Q: The target is a probable phosphoglycerate mutase from Ferrimonas: MPIYLCRHGQTRWNQLGILQGHLDSELTELGRQQARVLGQQARALSLDFILCSDLNRARETAVIASQALNLPIQISSQLRERDFGALQGLSRDQSPQWWQHYDSRHLQDALAIPGAESASSVWQRAHNALFQLLNQHPDSNVLLIGHGEWQRIVQNGLLSYPLHSAHHPIPDNAEIWCLDDLLVECA

The starting design is a 65-residue minibinder: HPTPDERLAIKQAALEIAAIRLYEFPGEKRARLKELLEQFREAVKNGEFARARRIHAEYGEVLNS

Here is the predicted structure of the unmutated complex.
Amino acid sequence: MPIYLCRHGQTRWNQLGILQGHLDSELTELGRQQARVLGQQARALSLDFILCSDLNRARETAVIASQALNLPIQISSQLRERDFGALQGLSRDQSPQWWQHYDSRHLQDALAIPGAESASSVWQRAHNALFQLLNQHPDSNVLLIGHGEWQRIVQNGLLSYPLHSAHHPIPDNAEIWCLDDLLVECA
Amino acid sequence: HPTPDERLAIKQAALEIAAIRLYEFPGEKRARLKELLEQFREAVKNGEFARARRIHAEYGEVLNS
Repeated sequence: MPIYLCRHGQTRWNQLGILQGHLDSELTELGRQQARVLGQQARALSLDFILCSDLNRARETAVIASQALNLPIQISSQLRERDFGALQGLSRDQSPQWWQHYDSRHLQDALAIPGAESASSVWQRAHNALFQLLNQHPDSNVLLIGHGEWQRIVQNGLLSYPLHSAHHPIPDNAEIWCLDDLLVECA
Repeated sequence: HPTPDERLAIKQAALEIAAIRLYEFPGEKRARLKELLEQFREAVKNGEFARARRIHAEYGEVLNS
């Protein structure tokens, strides 16, 4: 049974170019509209439930999408965005050396930013969540609602690219991807 | 035509292979694992699930050698 992935709807900090990580900001009106459209599009997928990150922007996206789907929502901290440590909540004109480390994150696994999570750490918790999902719900169609960097790393890992690489960009907000298509795409 | 159980087993195998950070292995072992990964994905794409499972087993043998 297929697993689908998408990123939460647009937030205010997405508009401002401020990294959120484990911090949060409100969905914009466009972000709420993206969640409504996601719910309408997902009706064709015969979903059994939504699994979302415990961060509010993902939970709010799931709640809005479920208005069209009428599905139970389960929550997992394993779907949380990458922790960007001390860079979280800063604008581009603050801490330019940390922003330079962020901008070059495709070159190495770790970030030289205090408290920041490695790409490997994101992958390990994401992989564990996917493996548990297949084992515990083998017959279910599931939509995962997560985050941009989390999904980029997951897509790299599923295709056996280096986790940190630039092979996959940050996905668009609320764009649906199918895990099964990702697993076979490189063959 | 693959059964639901066969499709699940292949997805689990694909996730197990994906957990291996292939690029952290040295030269010849990395090259062999990469070759097997490409063969596994081709078999899955072509619906050859028995072959894909044999390749997954060989992948594990090379990994642990």

How does it sit?

A: Mainly on its first helix. Binder Leu15 lies against target His127, Leu130 and Phe131, while binder Lys11 forms a salt bridge with target Asp180. The following loop and second helix add contacts. All structures and outcomes here are computed, not measured.

Q: What does Arg41Leu do in the binder's second helix?

A: It is predicted to bind much more weakly. Arginine hydrogen-bonds to the backbone of target Leu158 and Leu159. Leucine's side chain cannot, and it finds no lasting contact.

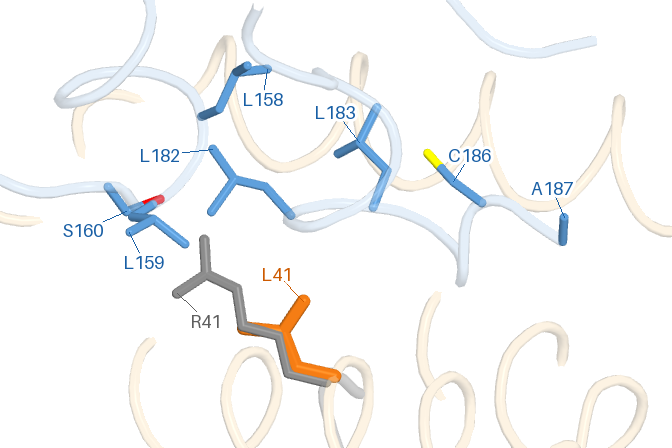
Arg41Leu, with the old side chain gray, the new one orange, and target residues including Leu158 and Leu159 blue. Dashes in these pictures mark polar contacts in a single prediction; only those that persist from model to model count as bonds in the text.

Q: And Tyr23Val, in the loop?

A: This mutant scores below the start. Tyrosine rests on target Tyr161 and Pro162, which valine seems too short to reach.

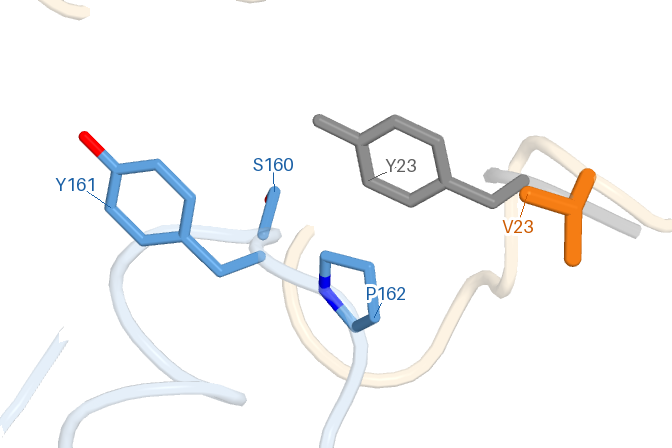
Tyr23Val beside target Ser160, Tyr161 and Pro162.

Q: What about Arg41Gly?

A: It is expected to hurt. The hydrogen bonds to the target backbone disappear again, and glycine only grazes target Val184.

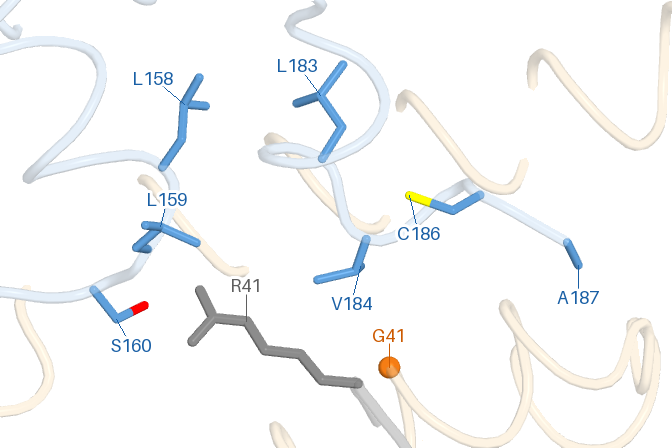
Arg41Gly with target Leu158, Leu159 and Val184.

Q: How does Leu22Phe fare, at the end of the first helix?

A: It is predicted to improve binding and becomes the working design. Leucine has no stable partner, whereas the larger ring reaches target Ser160, probably covering more surface.

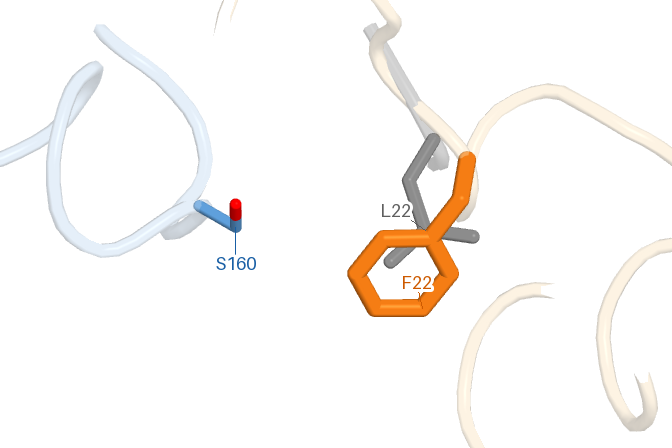
Leu22Phe beside target Ser160.

Q: What if Tyr23Phe is added?

A: That scores below the working design and is dropped. The ring loses its hydroxyl but still meets target Tyr161 and Pro162, so the contacts leave the decline unexplained.

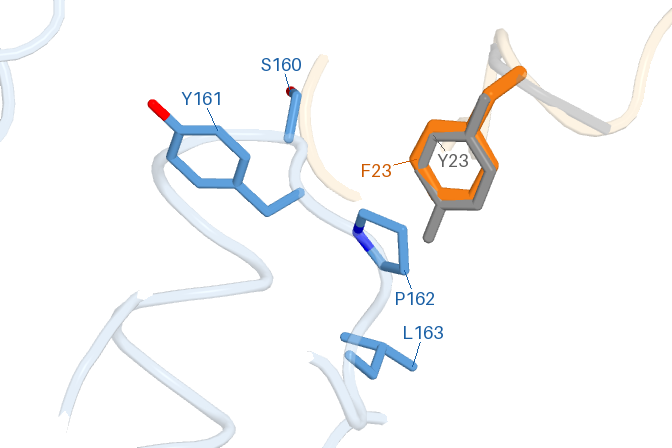
Tyr23Phe near target Tyr161 and Pro162.

Q: And Gln12Met, in the first helix, together with Tyr23Phe?

A: The pair is predicted to bind much more tightly, and both substitutions enter the working design. The binder shifts, and its residue 23 moves from target Tyr161 and Pro162 to Trp123, Gln124 and His127, where aromatic neighbours may suit phenylalanine. Binder residue 12 trades a hydrogen bond to target Asn135 for a light touch on Leu134. Since Tyr23Phe alone scores lower, Met12 makes the difference in this background, perhaps by favoring the new pose.

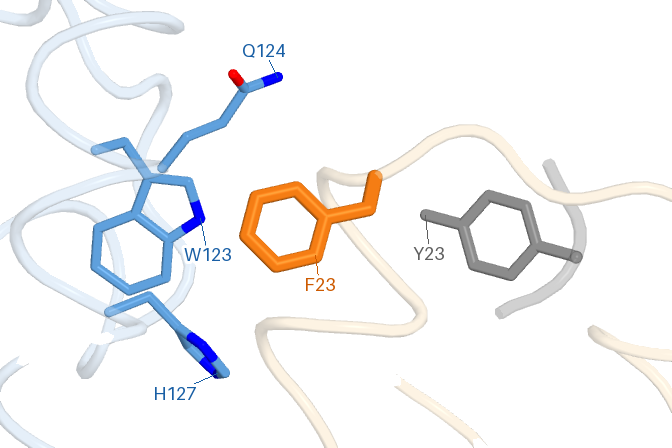
Tyr23Phe with target Trp123, Gln124 and His127, the old binder overlaid on the new pose.

Q: What does Ala18Gly do in the first helix?

A: It is predicted to impair binding severely. Alanine's methyl group sits against target Trp123, and with glycine the binder cannot be placed reliably. Lost packing and a more flexible helix could both contribute.

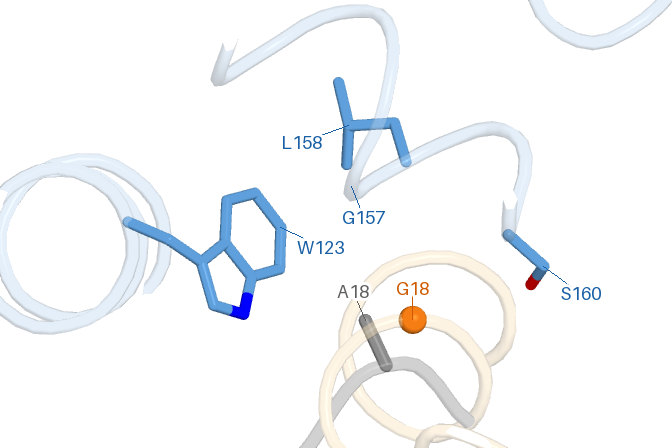
Ala18Gly near target Trp123, Gly157 and Leu158.

Q: How about Ile10Leu with Leu63Val, in the first and third helices?

A: This mutant scores far below the working design. Binder residue 10 moves from target Leu183 to Val184, while binder residue 63 loses its faint contact with target His127 and Phe131. Binder Phe22 also leaves target Trp123. Neither substitution can be blamed alone.

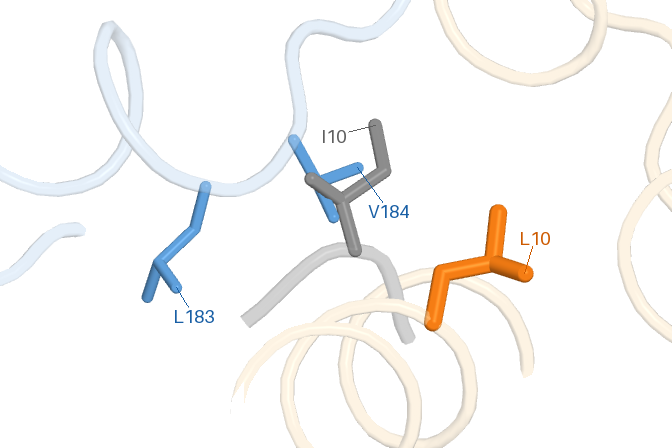
Ile10Leu beside target Leu183 and Val184.

Q: And Arg21Glu, late in the first helix?

A: It is expected to hurt badly. Arginine lies against target Ser160 and hydrogen-bonds to its backbone, while glutamate holds no contact. Its shorter reach or reversed charge may be responsible.

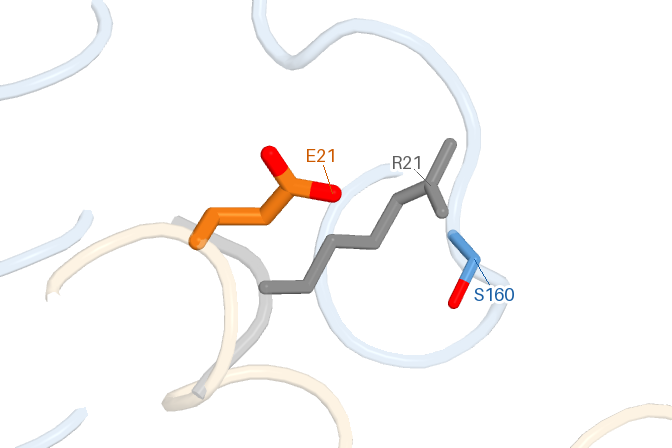
Arg21Glu near target Ser160.

Q: What happens with Lys11Leu and Leu15Glu, in the middle of that helix?

A: Binding is predicted to be much weaker, and no dependable pose emerges. The mutant gives up lysine's salt bridge to target Asp180 and hydrogen bond to the target Met1 backbone. It also puts a charge where leucine meets the hydrophobic target residues Leu130, Phe131, Leu134 and Leu158. Either change could be costly.

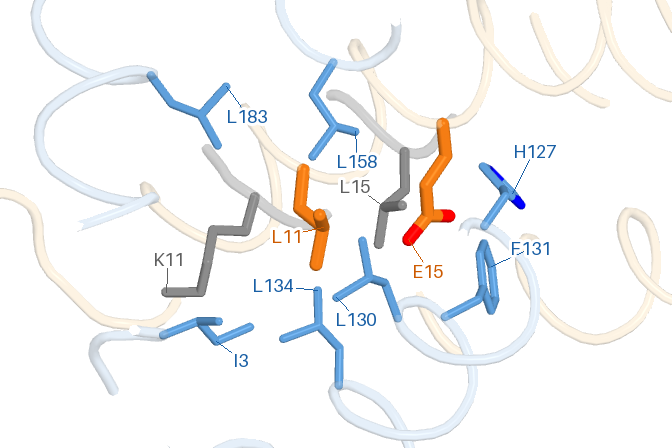
Lys11Leu and Leu15Glu overlaid on the earlier pose, with target Ile3, Leu130, Phe131 and Leu134.

Q: And Leu15Tyr alone?

A: It is predicted to impair binding greatly, leaving the binder's placement uncertain. Tyrosine is probably too bulky, or its hydroxyl too polar, for the hydrophobic site that leucine fills.

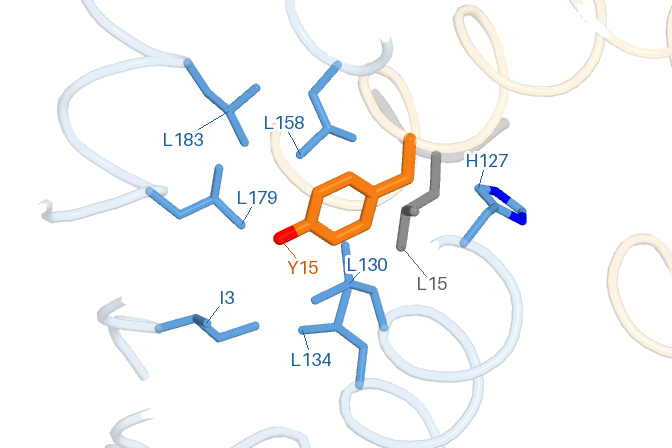
Leu15Tyr among target His127, Leu130, Leu134 and Leu158.

Q: What about Arg53Asn, in the third helix?

A: It scores far below the working design. Arginine's salt bridge with target Asp139 vanishes, the short, neutral asparagine finds no steady partner, and the binder shifts. The bridge may help hold its orientation.

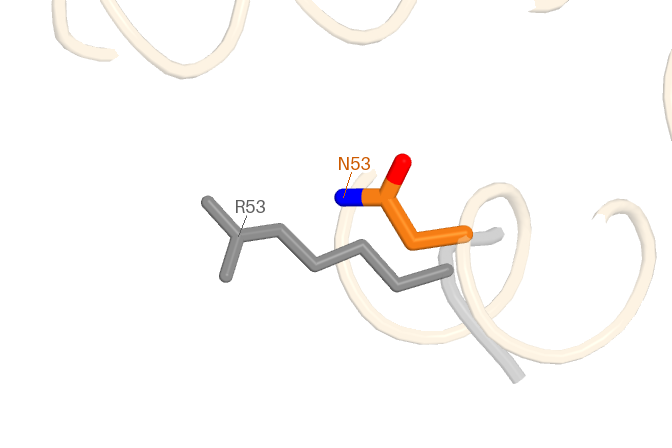
Arg53Asn, with the old binder overlaid on the new pose.

Q: And Arg53Glu?

A: This too is predicted to bind much more weakly, and it has no reliable pose. Glutamate removes the same bridge and may repel target Asp139. Both mutants suggest that a positive charge suits this position.

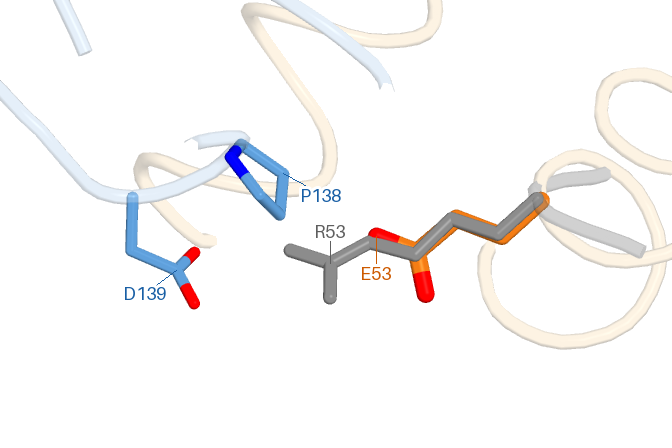
Arg53Glu overlaid on the earlier pose, near target Pro138 and Asp139.

Q: Back in the first helix, what does Phe22Gln do?

A: It is expected to hurt considerably. Glutamine keeps the ring's current target partners, Trp123, Gly157 and Leu163, and even adds a hydrogen bond to the target Tyr161 backbone. That apparently cannot replace aromatic packing, although contacts also change elsewhere, with binder Ile10 leaving target Leu183.

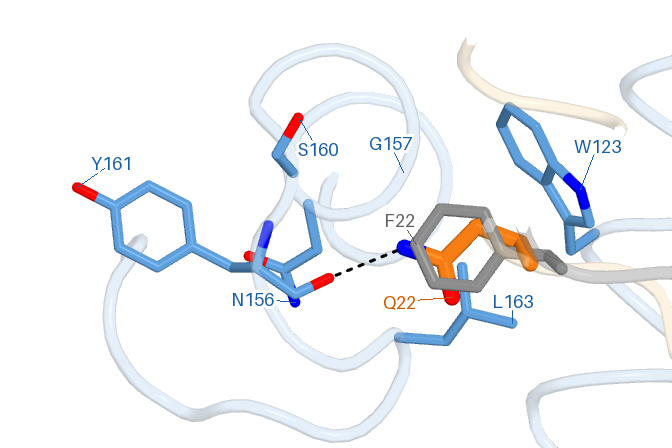
Phe22Gln among target Trp123, Gly157, Tyr161 and Leu163.

Q: How does Pro2Tyr, in the opening loop, fare with Leu15Val?

A: The pair scores about level with the working design and is not kept. Binder residue 2 still meets target Val184. Valine retains target Phe131 and Leu134 and the backbone hydrogen bond to target His127, but no longer packs against target His127, Leu130 or Leu158. A smaller hydrophobic residue seems tolerable, unless the tyrosine is masking a cost.

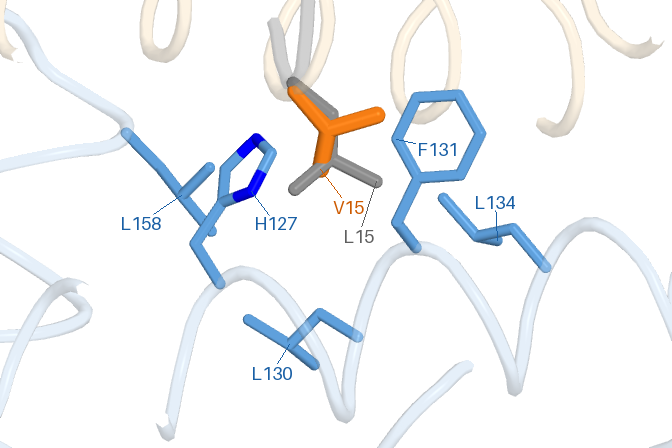
Leu15Val with target His127, Leu130, Phe131, Leu134 and Leu158.

Q: What about His56Phe, in the third helix?

A: It is predicted to bind more tightly and joins the working design. Histidine meets only target Phe131, while phenylalanine also reaches target Leu134 and Asn135. A nonpolar ring plausibly suits this largely hydrophobic patch. Binder Arg21 loses its hydrogen bond to target Ser160, so that bond appears dispensable.

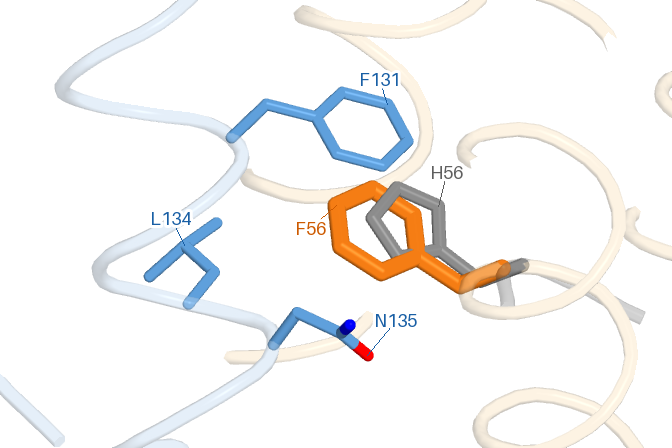
His56Phe beside target Phe131, Leu134 and Asn135.

Q: And Met12Ala?

A: It is predicted to impair binding sharply. Methionine now lies against target Leu134, which alanine only brushes. The long, flexible side chain likely fills space that a methyl group cannot.

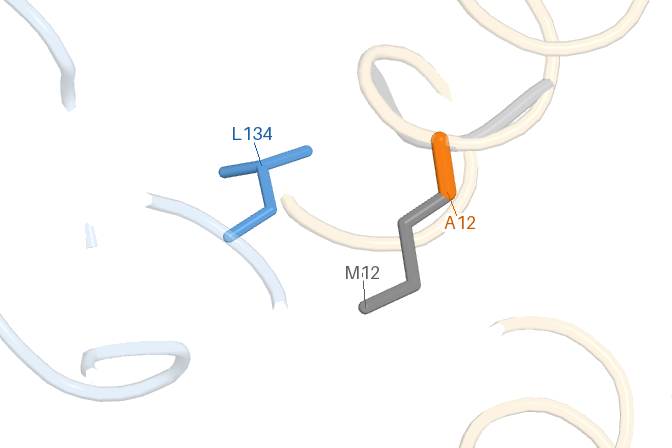
Met12Ala beside target Leu134.

Q: What do Pro2His and Phe56Tyr do together?

A: They score far below the working design. Histidine keeps the contact with target Val184, and tyrosine keeps target Phe131 and Asn135, but binder residues 56 and 15 both lose target Leu134. The added hydroxyl may disturb this patch, though its effect cannot be separated from that of Pro2His.

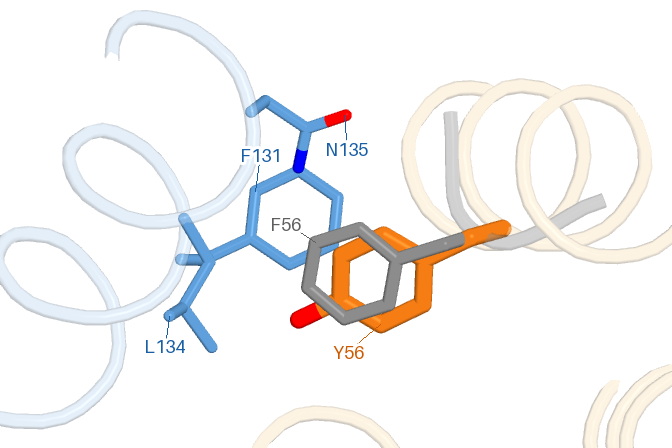
Phe56Tyr with target Phe131, Leu134 and Asn135.

Q: Which design comes out best overall?

A: The one carrying Gln12Met, Leu22Phe, Tyr23Phe and His56Phe. It scores far above the start, with a confidently predicted interface.

Its sequence is: HPTPDERLAIKMAALEIAAIRFFEFPGEKRARLKELLEQFREAVKNGEFARARRIFAEYGEVLNS

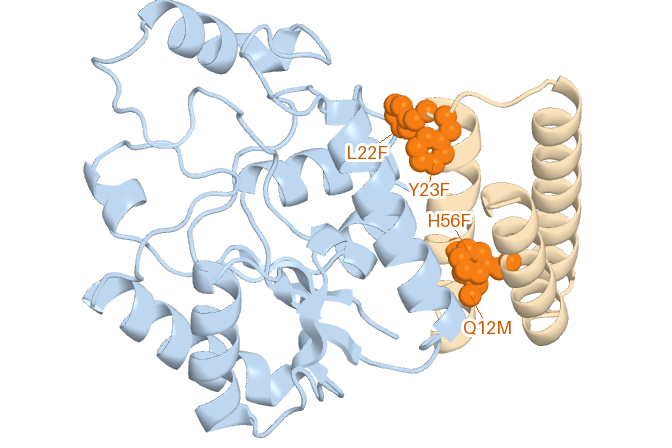
The final complex, with the target pale blue, the binder pale orange, and side chains that differ from the start as orange spheres.

Q: So what does this target want from a binder?

A: The predictions favor nonpolar side chains over the target helix bearing Leu130, Phe131 and Leu134. On the binder, that means a long methionine at 12, an aliphatic residue such as leucine at 15, and phenylalanine at 56. Around target Trp123, they favor binder Ala18 and Phe22, plus Phe23 when Met12 accompanies it. Positive charges flank this core, with binder Arg7 and Lys11 pairing with target Asp180, and binder Arg53 with target Asp139.

They also favor keeping binder Arg21 and, at least in the starting pose, Arg41. They argue against glycine at 18, tyrosine at 15, glutamine at 22, alanine at 12, and removing or reversing the charge at 53.